# Editing a nanobody against a DMP19 domain protein

The target was the DNA mimic protein DMP19 C-terminal domain-containing protein from Desulfobacterales.

Target sequence: MSDDINELLDETFDFCIEQLEEAGDDVFRLSTPIQTVLTVYNAQGIIDNGGFQYFFENDFPQTPPYSFFSDAYRRIGAECAADNIDKAARLFGFENPHLDMEKRQRFLDEISEDEANEDSLFHRLGDEICGDDSVFEKLADYIKQNIQYFRKNNN

Starting nanobody (VHH), numbered sequentially: QVQLVESGGGSVQPGGSLRLSCVVSGYTYKHLIIGWFRQVPGKGLEWVSGIRTFNGKAYYADSVKGRFTISQDNAKNTVYLQMNSLKPEDTAMYYCAASLNVFWPGGFYQYWGKGTQVTVSS

Co-folded model of the target and the binder:
């Protein structure tokens, strides 16, 4: 991935974090493009480092449903990644897994303790998007197409 | 798994300085928030400082602003806490911690070091 793309992503993400802080850490008060950058950049970073195991073991501020993340990936055109997040969320086998850290952690512990489960559908869905630089390229394109949202605000 | 190893603790007199280090491994370094917490025996954990590793943006608790500085060396995957003008009330076990959620530096930290003791006394 080019240094220009990396610089754009890093600078834009820093700007978006500043906007989040000004909004009292309420991501839902932010414009859709800012939500998209925050969501995809952070989630992809987590997935690149530890797959869906790491992603789904996190609690995220305000406990959004996993569709919040998959919708953000769809907005940048990362349809396969979005579908895989949705599929993995359904594999927990209970309602609203984003709201029940204890049940989520039991599922995750069970699959992490069994070497055969490391080849599970859950892990394979995450492996398909782990290290996928096309997600960051799509995010950079999305930022360029929505650049007006990522400038210092003259309020 | 993210691993964090603190070092640099010790004993100093009031007004002295110490520099703590936290070496981070088992994760892509630039995608973390690294924080320092401290604990006096019998009391809860207190957040002290945090840094977003991708751009070095630093945050501080009011109790340490102007005296402590958090910084990093990306080439070594290491975060530092420079502690100046130390006071007896800074005596605590200091923990380095990592969060995978870079939205919020004061948020939940998933991974923790074993701690390094700082003692400030005459």
């Amino acid at each position: 991935m080019s240094d220009d793309i990396n610089e754009l992503l890093d600078e834009t993400f820093d700007f978006c974090i500043e906007q989040l802080e000004e909004a009292g850490d309420d991501v839902f008060r932010l414009s859709t493009p800012i939500q998209t950058v925050l969501t995809v950049y952070n989630a992809q970073g987590i997935i690149d480092n530890g797959g869906f195991q790491y992603f789904f073991e996190n609690d995220f501020p305000q406990t959004p449903p996993y569709s919040f993340f998959s919708d953000a990936y769809r907005r940048i055109g990362a349809e396969c990644a979005a579908d895989n997040i949705d599929k993995a969320a359904r594999l927990f086998g209970f309602e609203n897994p984003h709201l029940d850290m204890e049940k989520r952690q039991r599922f995750l512990d069970e699959i992490s303790e069994d070497e055969a489960n490391e080849d599970s559908l859950f892990h394979r869905l995450g492996d398909e998007i782990c290290g996928d630089d096309s997600v960051f390229e799509k995010l950079a394109d999305y930022i360029k197409q929505n650049i007006q949202y990522f400038r210092k605000n003259n309020n | 798994q993210v691993q964090l190893v603190e070092s640099g603790g010790g004993s100093v007199q009031p007004g002295g300085s110490l520099r703590l280090s936290c070496v981070v491994s088992g994760y892509t370094y630039k995608h973390l928030i690294i924080g320092w917490f401290r604990q006096v025996p019998g009391k809860g954990l207190e957040w002290v400082s945090g840094i977003r590793t991708f751009n070095g943006k630093a945050y501080y608790a009011d109790s340490v602003k102007g005296r402590f500085t958090i910084s990093q060396d990306n080439a070594k995957n290491t975060v530092y806490l420079q502690m100046n003008s130390l006071k007896p009330e800074d005596t605590a076990m200091y923990y380095c911690a990592a969060s995978l959620n870079v939205f919020w530096p004061g948020g939940f930290y998933q991974y923790w070091g074993k701690g390094t003791q700082v003692t400030v006394s005459s």

All structures and changes in binding described here were computed, not measured.

## Round 1: Trp104 to Asn

The binder was changed in CDR3 by Trp104 to Asn, replacing a ring that had no lasting contact with the target. Predicted binding improved, and the variant became the working design.

Asn104 only grazed target Asp59. Binder Asn101 gained contact with target Asn58 and binder Phe103 with target Ile17, while binder Phe54 left target Asp14. A small polar residue probably suited this polar target loop better than an unused bulky ring, letting its neighbors settle.

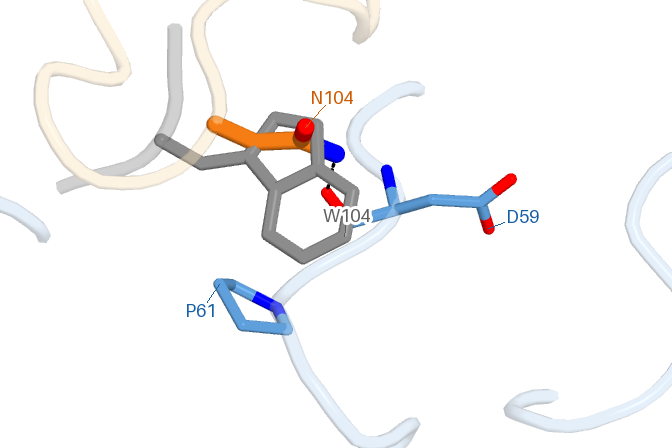
Trp104 to Asn near target Asp59 and Pro61, with the old binder laid onto the new pose, the old side chain gray, the new one orange and target residues blue. Each close-up shows one of several predicted models, with close polar atoms joined by dashes; the text counts only contacts that most of the models share.

## Round 2: Tyr111 to His

Binder Tyr111, in CDR3, lightly brushed target Asn49 and Tyr54. With His in its place, predicted affinity stayed about level with the working design, which was kept.

His111 retained only a faint touch on target Tyr54. Neither ring seemed to contribute much.

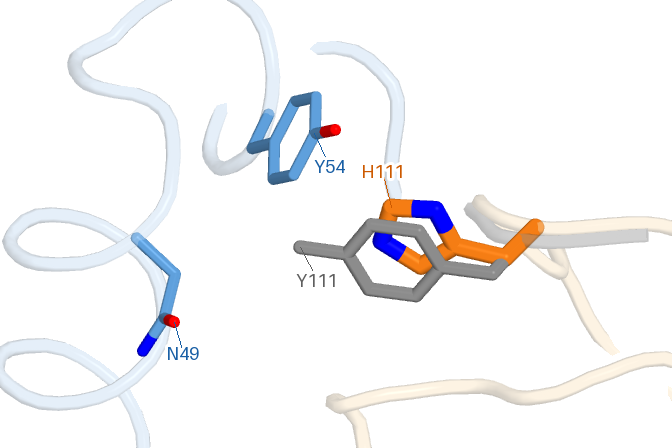
Tyr111 to His, with target Asn49 and Tyr54.

## Round 3: Arg52 to Tyr

Binder Arg52, in CDR2, lay against target Ile17 and formed salt bridges with target Glu21 and Asp25. The Arg52 to Tyr variant was dropped, as it was predicted to bind worse.

Tyr52 still met target Ile17, and binder Phe54 regained target Asp14, but both salt bridges were gone. A neutral ring apparently could not replace a positive charge beside these carboxylates.

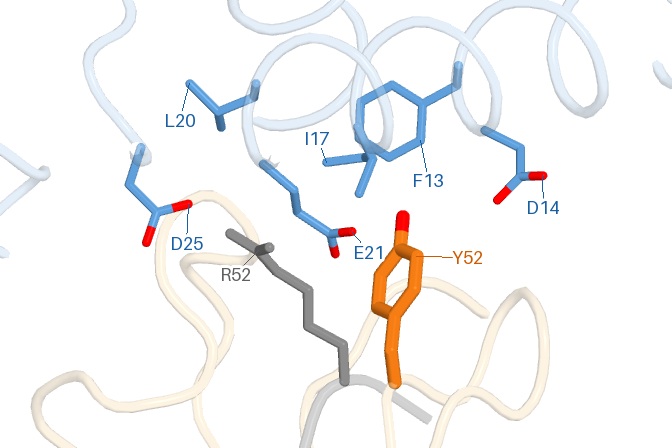
Arg52 to Tyr, with target residues including Ile17, Glu21 and Asp25.

## Round 4: Phe103 to Tyr

Binder Phe103, in CDR3, sat in a largely nonpolar pocket formed by target Ile17, Leu20, Leu38, Asn42 and Pro61. The Phe103 to Tyr variant was predicted to bind less tightly than the working design and was set aside.

Tyr103 lost target Ile17 and hydrogen-bonded to the backbone of target Leu38 and Thr39. Elsewhere, binder Lys57, Tyr59 and Gln110 gained polar contacts, but binder His31 and Asn55 lost hydrogen bonds to target Asp14 and Glu21, and binder Leu100 left target Asn49. Burying a hydroxyl means stripping away its water, and that cost, with the rearrangement, may have outweighed the new bonds.

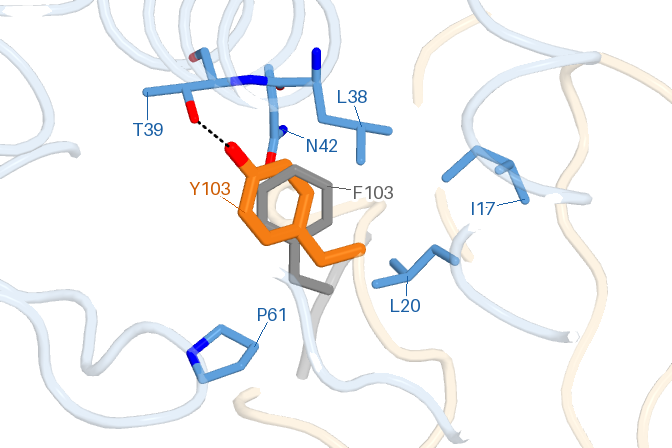
Phe103 to Tyr among target Ile17, Leu20, Leu38, Thr39, Asn42 and Pro61.

## Round 5: Tyr59 to Arg, Phe103 to Trp and Tyr111 to Val

The binder was changed by Tyr59 to Arg, Phe103 to Trp and Tyr111 to Val. Its Tyr59, in CDR2, had hydrogen-bonded to target Asp25, its Phe103 had occupied the pocket, and its Tyr111 had skimmed target Asn49 and Tyr54. Weaker predicted binding followed, and no edit was kept.

Arg59 hardly reached target Asp25, and Val111 made no stable contact. Trp103 lay against target Leu20, Val27, Phe60, Pro61 and Phe69. Losing the hydrogen bond to Asp25 may have hurt, but this round could not separate the edits' effects.

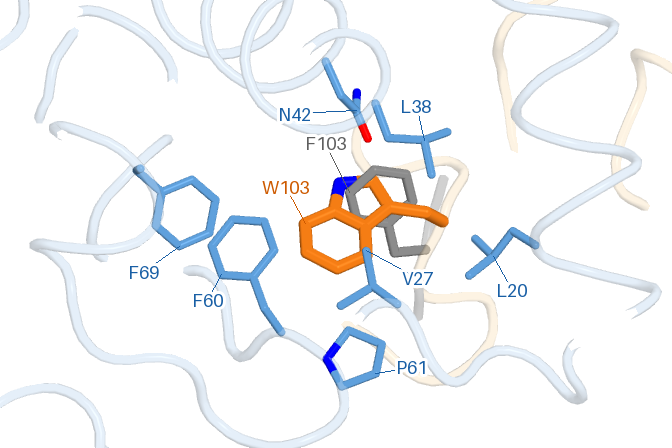
Phe103 to Trp, with target residues including Leu20, Val27, Phe60, Pro61 and Phe69.

## Round 6: Phe54 to Tyr

Binder Phe54, in CDR2, rested on target Ile17. With Tyr there, predicted affinity sank far below that of the working design, and the edit was discarded.

The variant could not be placed reliably on the target, so no contacts explained the loss. The added hydroxyl may have been hard to accommodate against this target helix.

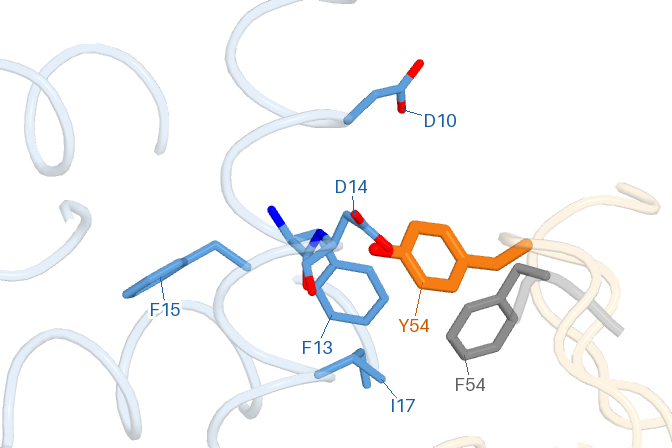
Phe54 to Tyr, with target Asp10, Phe13, Asp14, Phe15 and Ile17.

## Round 7: Tyr111 to Lys

Binder Tyr111, in marginal contact with target Asn49 and Tyr54, was replaced by Lys. The prediction showed no real gain or loss, so the working design stood.

Lys111 hydrogen-bonded to target Tyr54. Binder Phe108 reached target Met101 and binder Gln110 bonded to target Asn58, while binder Phe103 lost target Ile17. Hydrogen bonds at an interface's edge compete with water, which may be why these added little.

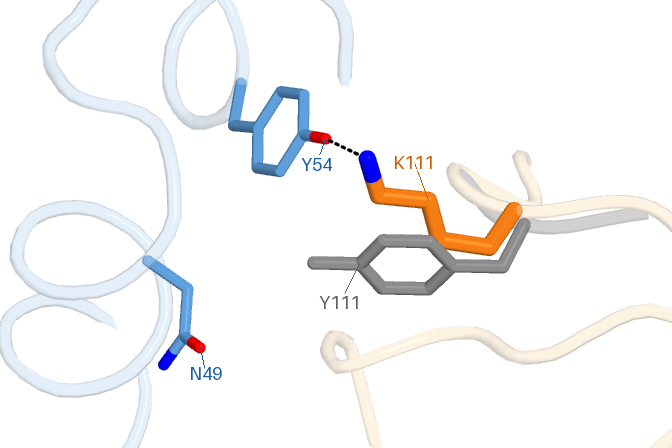
Tyr111 to Lys, with target Asn49 and Tyr54.

## Round 8: Thr28 to Phe, Arg52 to Glu and Asn104 to Leu

This round combined Thr28 to Phe, Arg52 to Glu and Asn104 to Leu. Binder Thr28, in CDR1, had hydrogen-bonded to target Asn49, binder Arg52 had paired with target Glu21 and Asp25, and binder Asn104 had grazed target Asp59. The variant was predicted to bind far less tightly than the working design and was rejected.

No dependable bound structure emerged. Repulsion between Glu52 and the target's acidic residues was a plausible cause, though either other edit could have contributed.

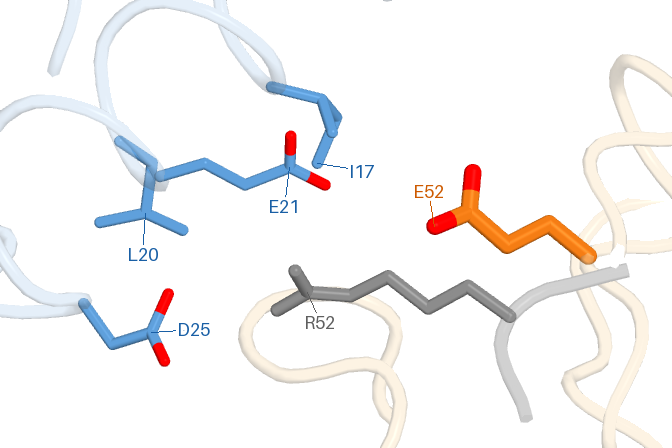
Arg52 to Glu, with target Ile17, Leu20, Glu21 and Asp25.

## Round 9: Arg52 to Val

The binder was changed by Arg52 to Val, removing the side chain that spanned target Ile17, Glu21 and Asp25. A large loss in predicted binding followed, and Arg52 stayed.

The binder's placement was again uncertain. Valine lacks the charge and is probably too short to cover Ile17 as tyrosine had, which could explain the steeper fall.

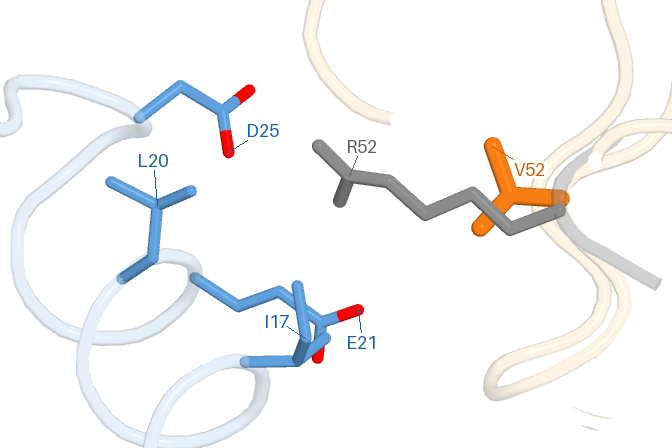
Arg52 to Val, with target Ile17, Leu20, Glu21 and Asp25.

## Round 10: Phe103 to Trp

Binder Phe103, in the pocket around target Leu20, Leu38 and Pro61, became Trp, this time alone. Computed affinity stayed roughly level with the working design, and Phe103 was retained.

Trp103 gave up target Ile17 and Leu20, added target Val27, Thr39, Phe60 and Phe69, and hydrogen-bonded to the backbone of target Leu38. The cost of fitting a larger ring may have offset these extra contacts. The result also suggested that Trp103 alone had not caused the loss in round 5.

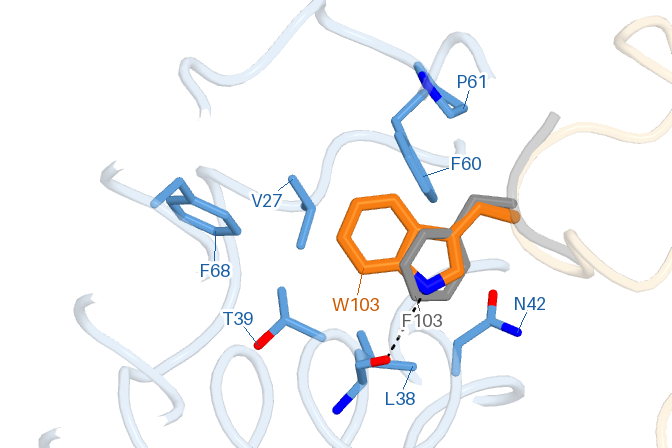
Phe103 to Trp, with target residues including Val27, Leu38, Thr39, Asn42, Phe60 and Pro61.

## Round 11: Phe54 to Leu

Binder Phe54, which leaned on target Ile17, was replaced by Leu. The variant brought neither gain nor loss in predicted binding and was not adopted.

Leu54 met target Phe13 and Asp14 instead, while binder His31 lost its contacts with both. This looked like an even trade, and it suggested that the position did not require an aromatic ring.

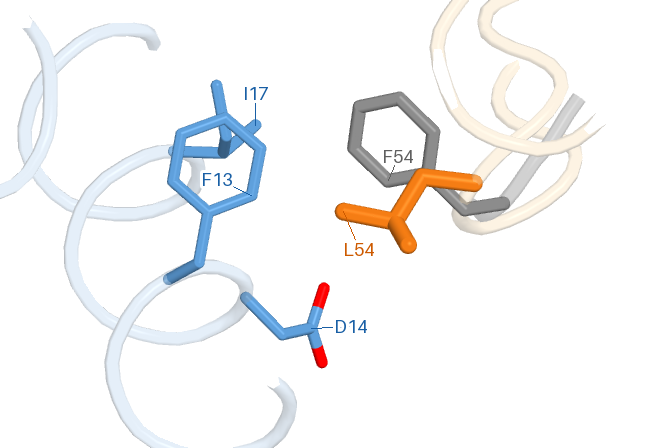
Phe54 to Leu, with target Phe13, Asp14 and Ile17.

## Round 12: Tyr111 to Asn

Binder Tyr111 only just reached target Asn49 and Tyr54. The Tyr111 to Asn variant was predicted to bind about as tightly as the working design, which remained unchanged.

Asn111 had no persistent target contact, further evidence that this position mattered little.

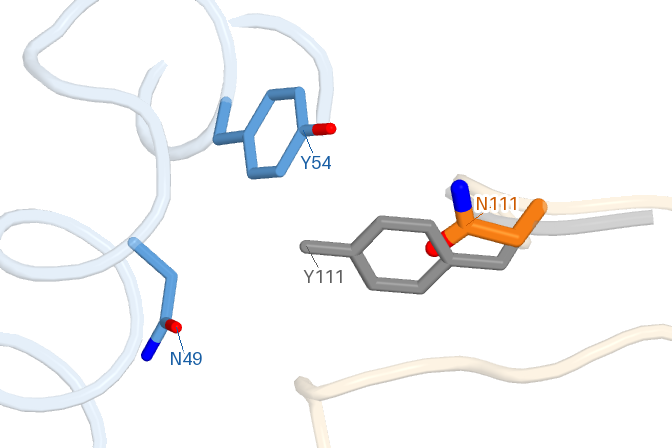
Tyr111 to Asn, with target Asn49 and Tyr54.

## Round 13: Phe103 to Leu

The binder was changed by Phe103 to Leu, removing the ring that touched target Ile17, Leu20, Leu38, Asn42 and Pro61. A large gain in predicted binding followed, and this became the working design.

Leu103 kept only target Leu38, Asn42 and Pro61. Binder Asn101 gained a hydrogen bond to target Asn42 and contact with target Ile46, while binder Leu100 lost its backbone bond to Asn42. Binder Tyr59 settled against target Asp25. A compact aliphatic side chain may have let CDR3 seat better than any of the rings did. Size alone was not the explanation, since Trp had matched Phe.

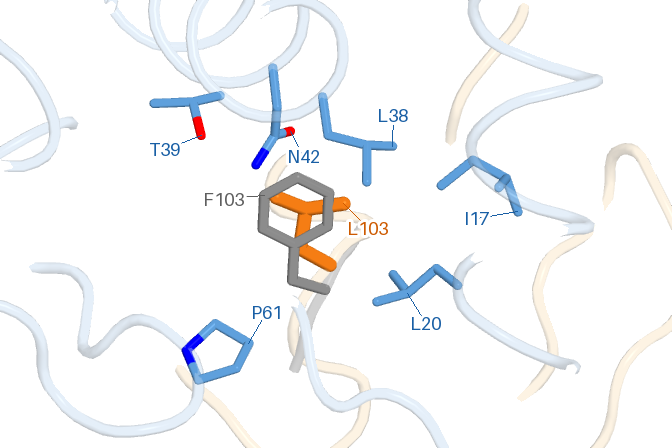
Phe103 to Leu among target Ile17, Leu20, Leu38, Thr39, Asn42 and Pro61.

## Round 14: Lys57 to Arg, Phe108 to Tyr and Gln110 to Asp

The edits were Lys57 to Arg in CDR2, with Phe108 to Tyr and Gln110 to Asp in CDR3. Binder Lys57 had touched target Glu21, binder Phe108 had covered target Glu57 and Asn58, and binder Gln110 had rested on target Tyr54. Predicted affinity fell far below that of the working design, and the variant was dropped.

Arg57 still touched target Glu21. Tyr108 met target Tyr54 and Asn58 and hydrogen-bonded to target Glu57, while Asp110 bonded to target Tyr54. These contacts did not explain the loss. Adding negative charge near an acidic surface was one possible cause, but no edit was tested alone.

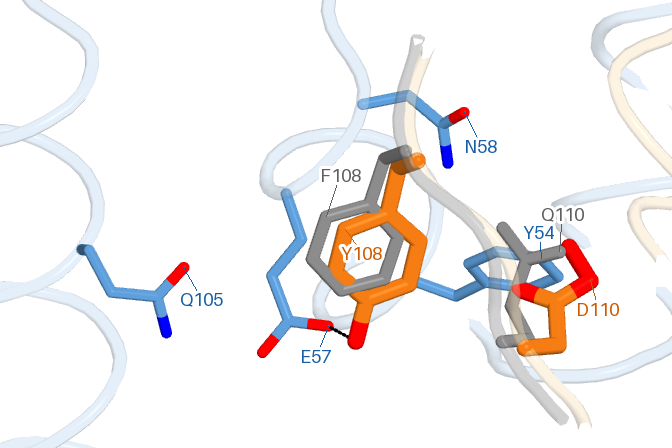
Phe108 to Tyr and Gln110 to Asp, with target Tyr54, Glu57, Asn58 and Gln105.

## Round 15: Thr28 to Ile, Lys30 to Arg and Phe108 to Ile

Thr28 to Ile and Lys30 to Arg in CDR1 came together with Phe108 to Ile. Binder Thr28 by then had no stable target contact, binder Lys30 formed a salt bridge with target Asp14, and binder Phe108 lay on target Glu57 and Asn58. The variant was a keeper, predicted to bind better, and became the working design.

Ile28 made no lasting contact either. Arg30 kept the salt bridge and also touched target Asp10, while Ile108 lay against target Met101. Arginine's longer reach or isoleucine's nonpolar partner may have helped, but the gain could be credited only to the set.

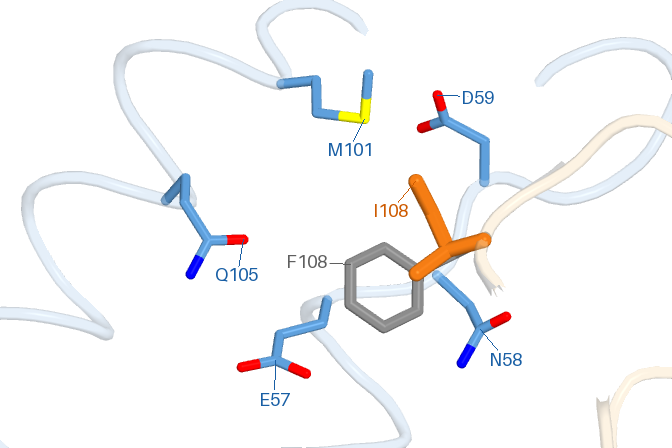
Phe108 to Ile, with target Glu57, Asn58, Asp59, Met101 and Gln105.

## The resulting design

The best design overall carried Thr28 to Ile, Lys30 to Arg, Phe103 to Leu, Trp104 to Asn and Phe108 to Ile. It was predicted to bind far better than the start, and its interface was modelled with confidence.

Final sequence: QVQLVESGGGSVQPGGSLRLSCVVSGYIYRHLIIGWFRQVPGKGLEWVSGIRTFNGKAYYADSVKGRFTISQDNAKNTVYLQMNSLKPEDTAMYYCAASLNVLNPGGIYQYWGKGTQVTVSS

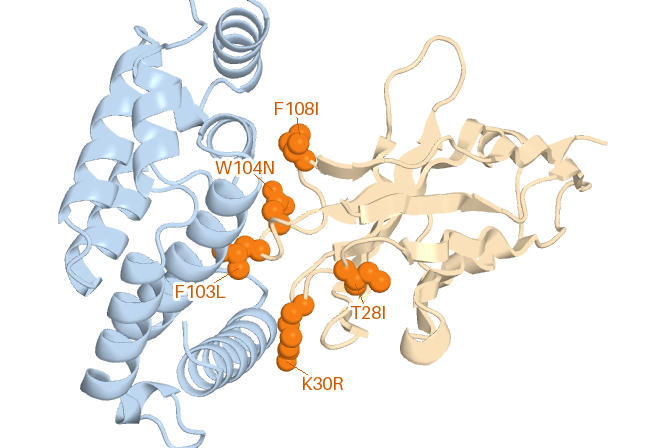
The whole final complex, with the target pale blue, the binder pale orange and side chains that differ from the start as orange spheres.

## What this target wanted from a binder

The predictions favored positive and hydrogen-bonding side chains along the target's acidic stretch from Asp10 to Asp25. Binder Arg52 bridged target Glu21 and Asp25, supported by binder Asn55, Lys57 and Tyr59, and every variant lacking it fared worse. Binder Arg30 and His31 engaged target Asp10 and Asp14. At binder position 54, nonpolar Phe and Leu served about equally.

In CDR3, the predictions favored a compact aliphatic Leu103 against target Leu38, Asn42 and Pro61, and a small polar Asn104, which ended up bonded to the backbone of target Asp59. Binder Leu100, Asn101 and Val102 contacted target Tyr54, Asn42 and Phe13 respectively, though they were never varied. Binder Ile108 beside target Met101 was favored only as part of a set, and binder position 111 was indifferent to His, Lys or Asn.

The predictions argued against removing the charge at binder position 52, placing Tyr at 54 or 103, and combining Arg57, Tyr108 and Asp110. Extra hydrogen bonds were no guarantee of tighter predicted binding, and the largest gain came from a side chain that itself touched less of the target.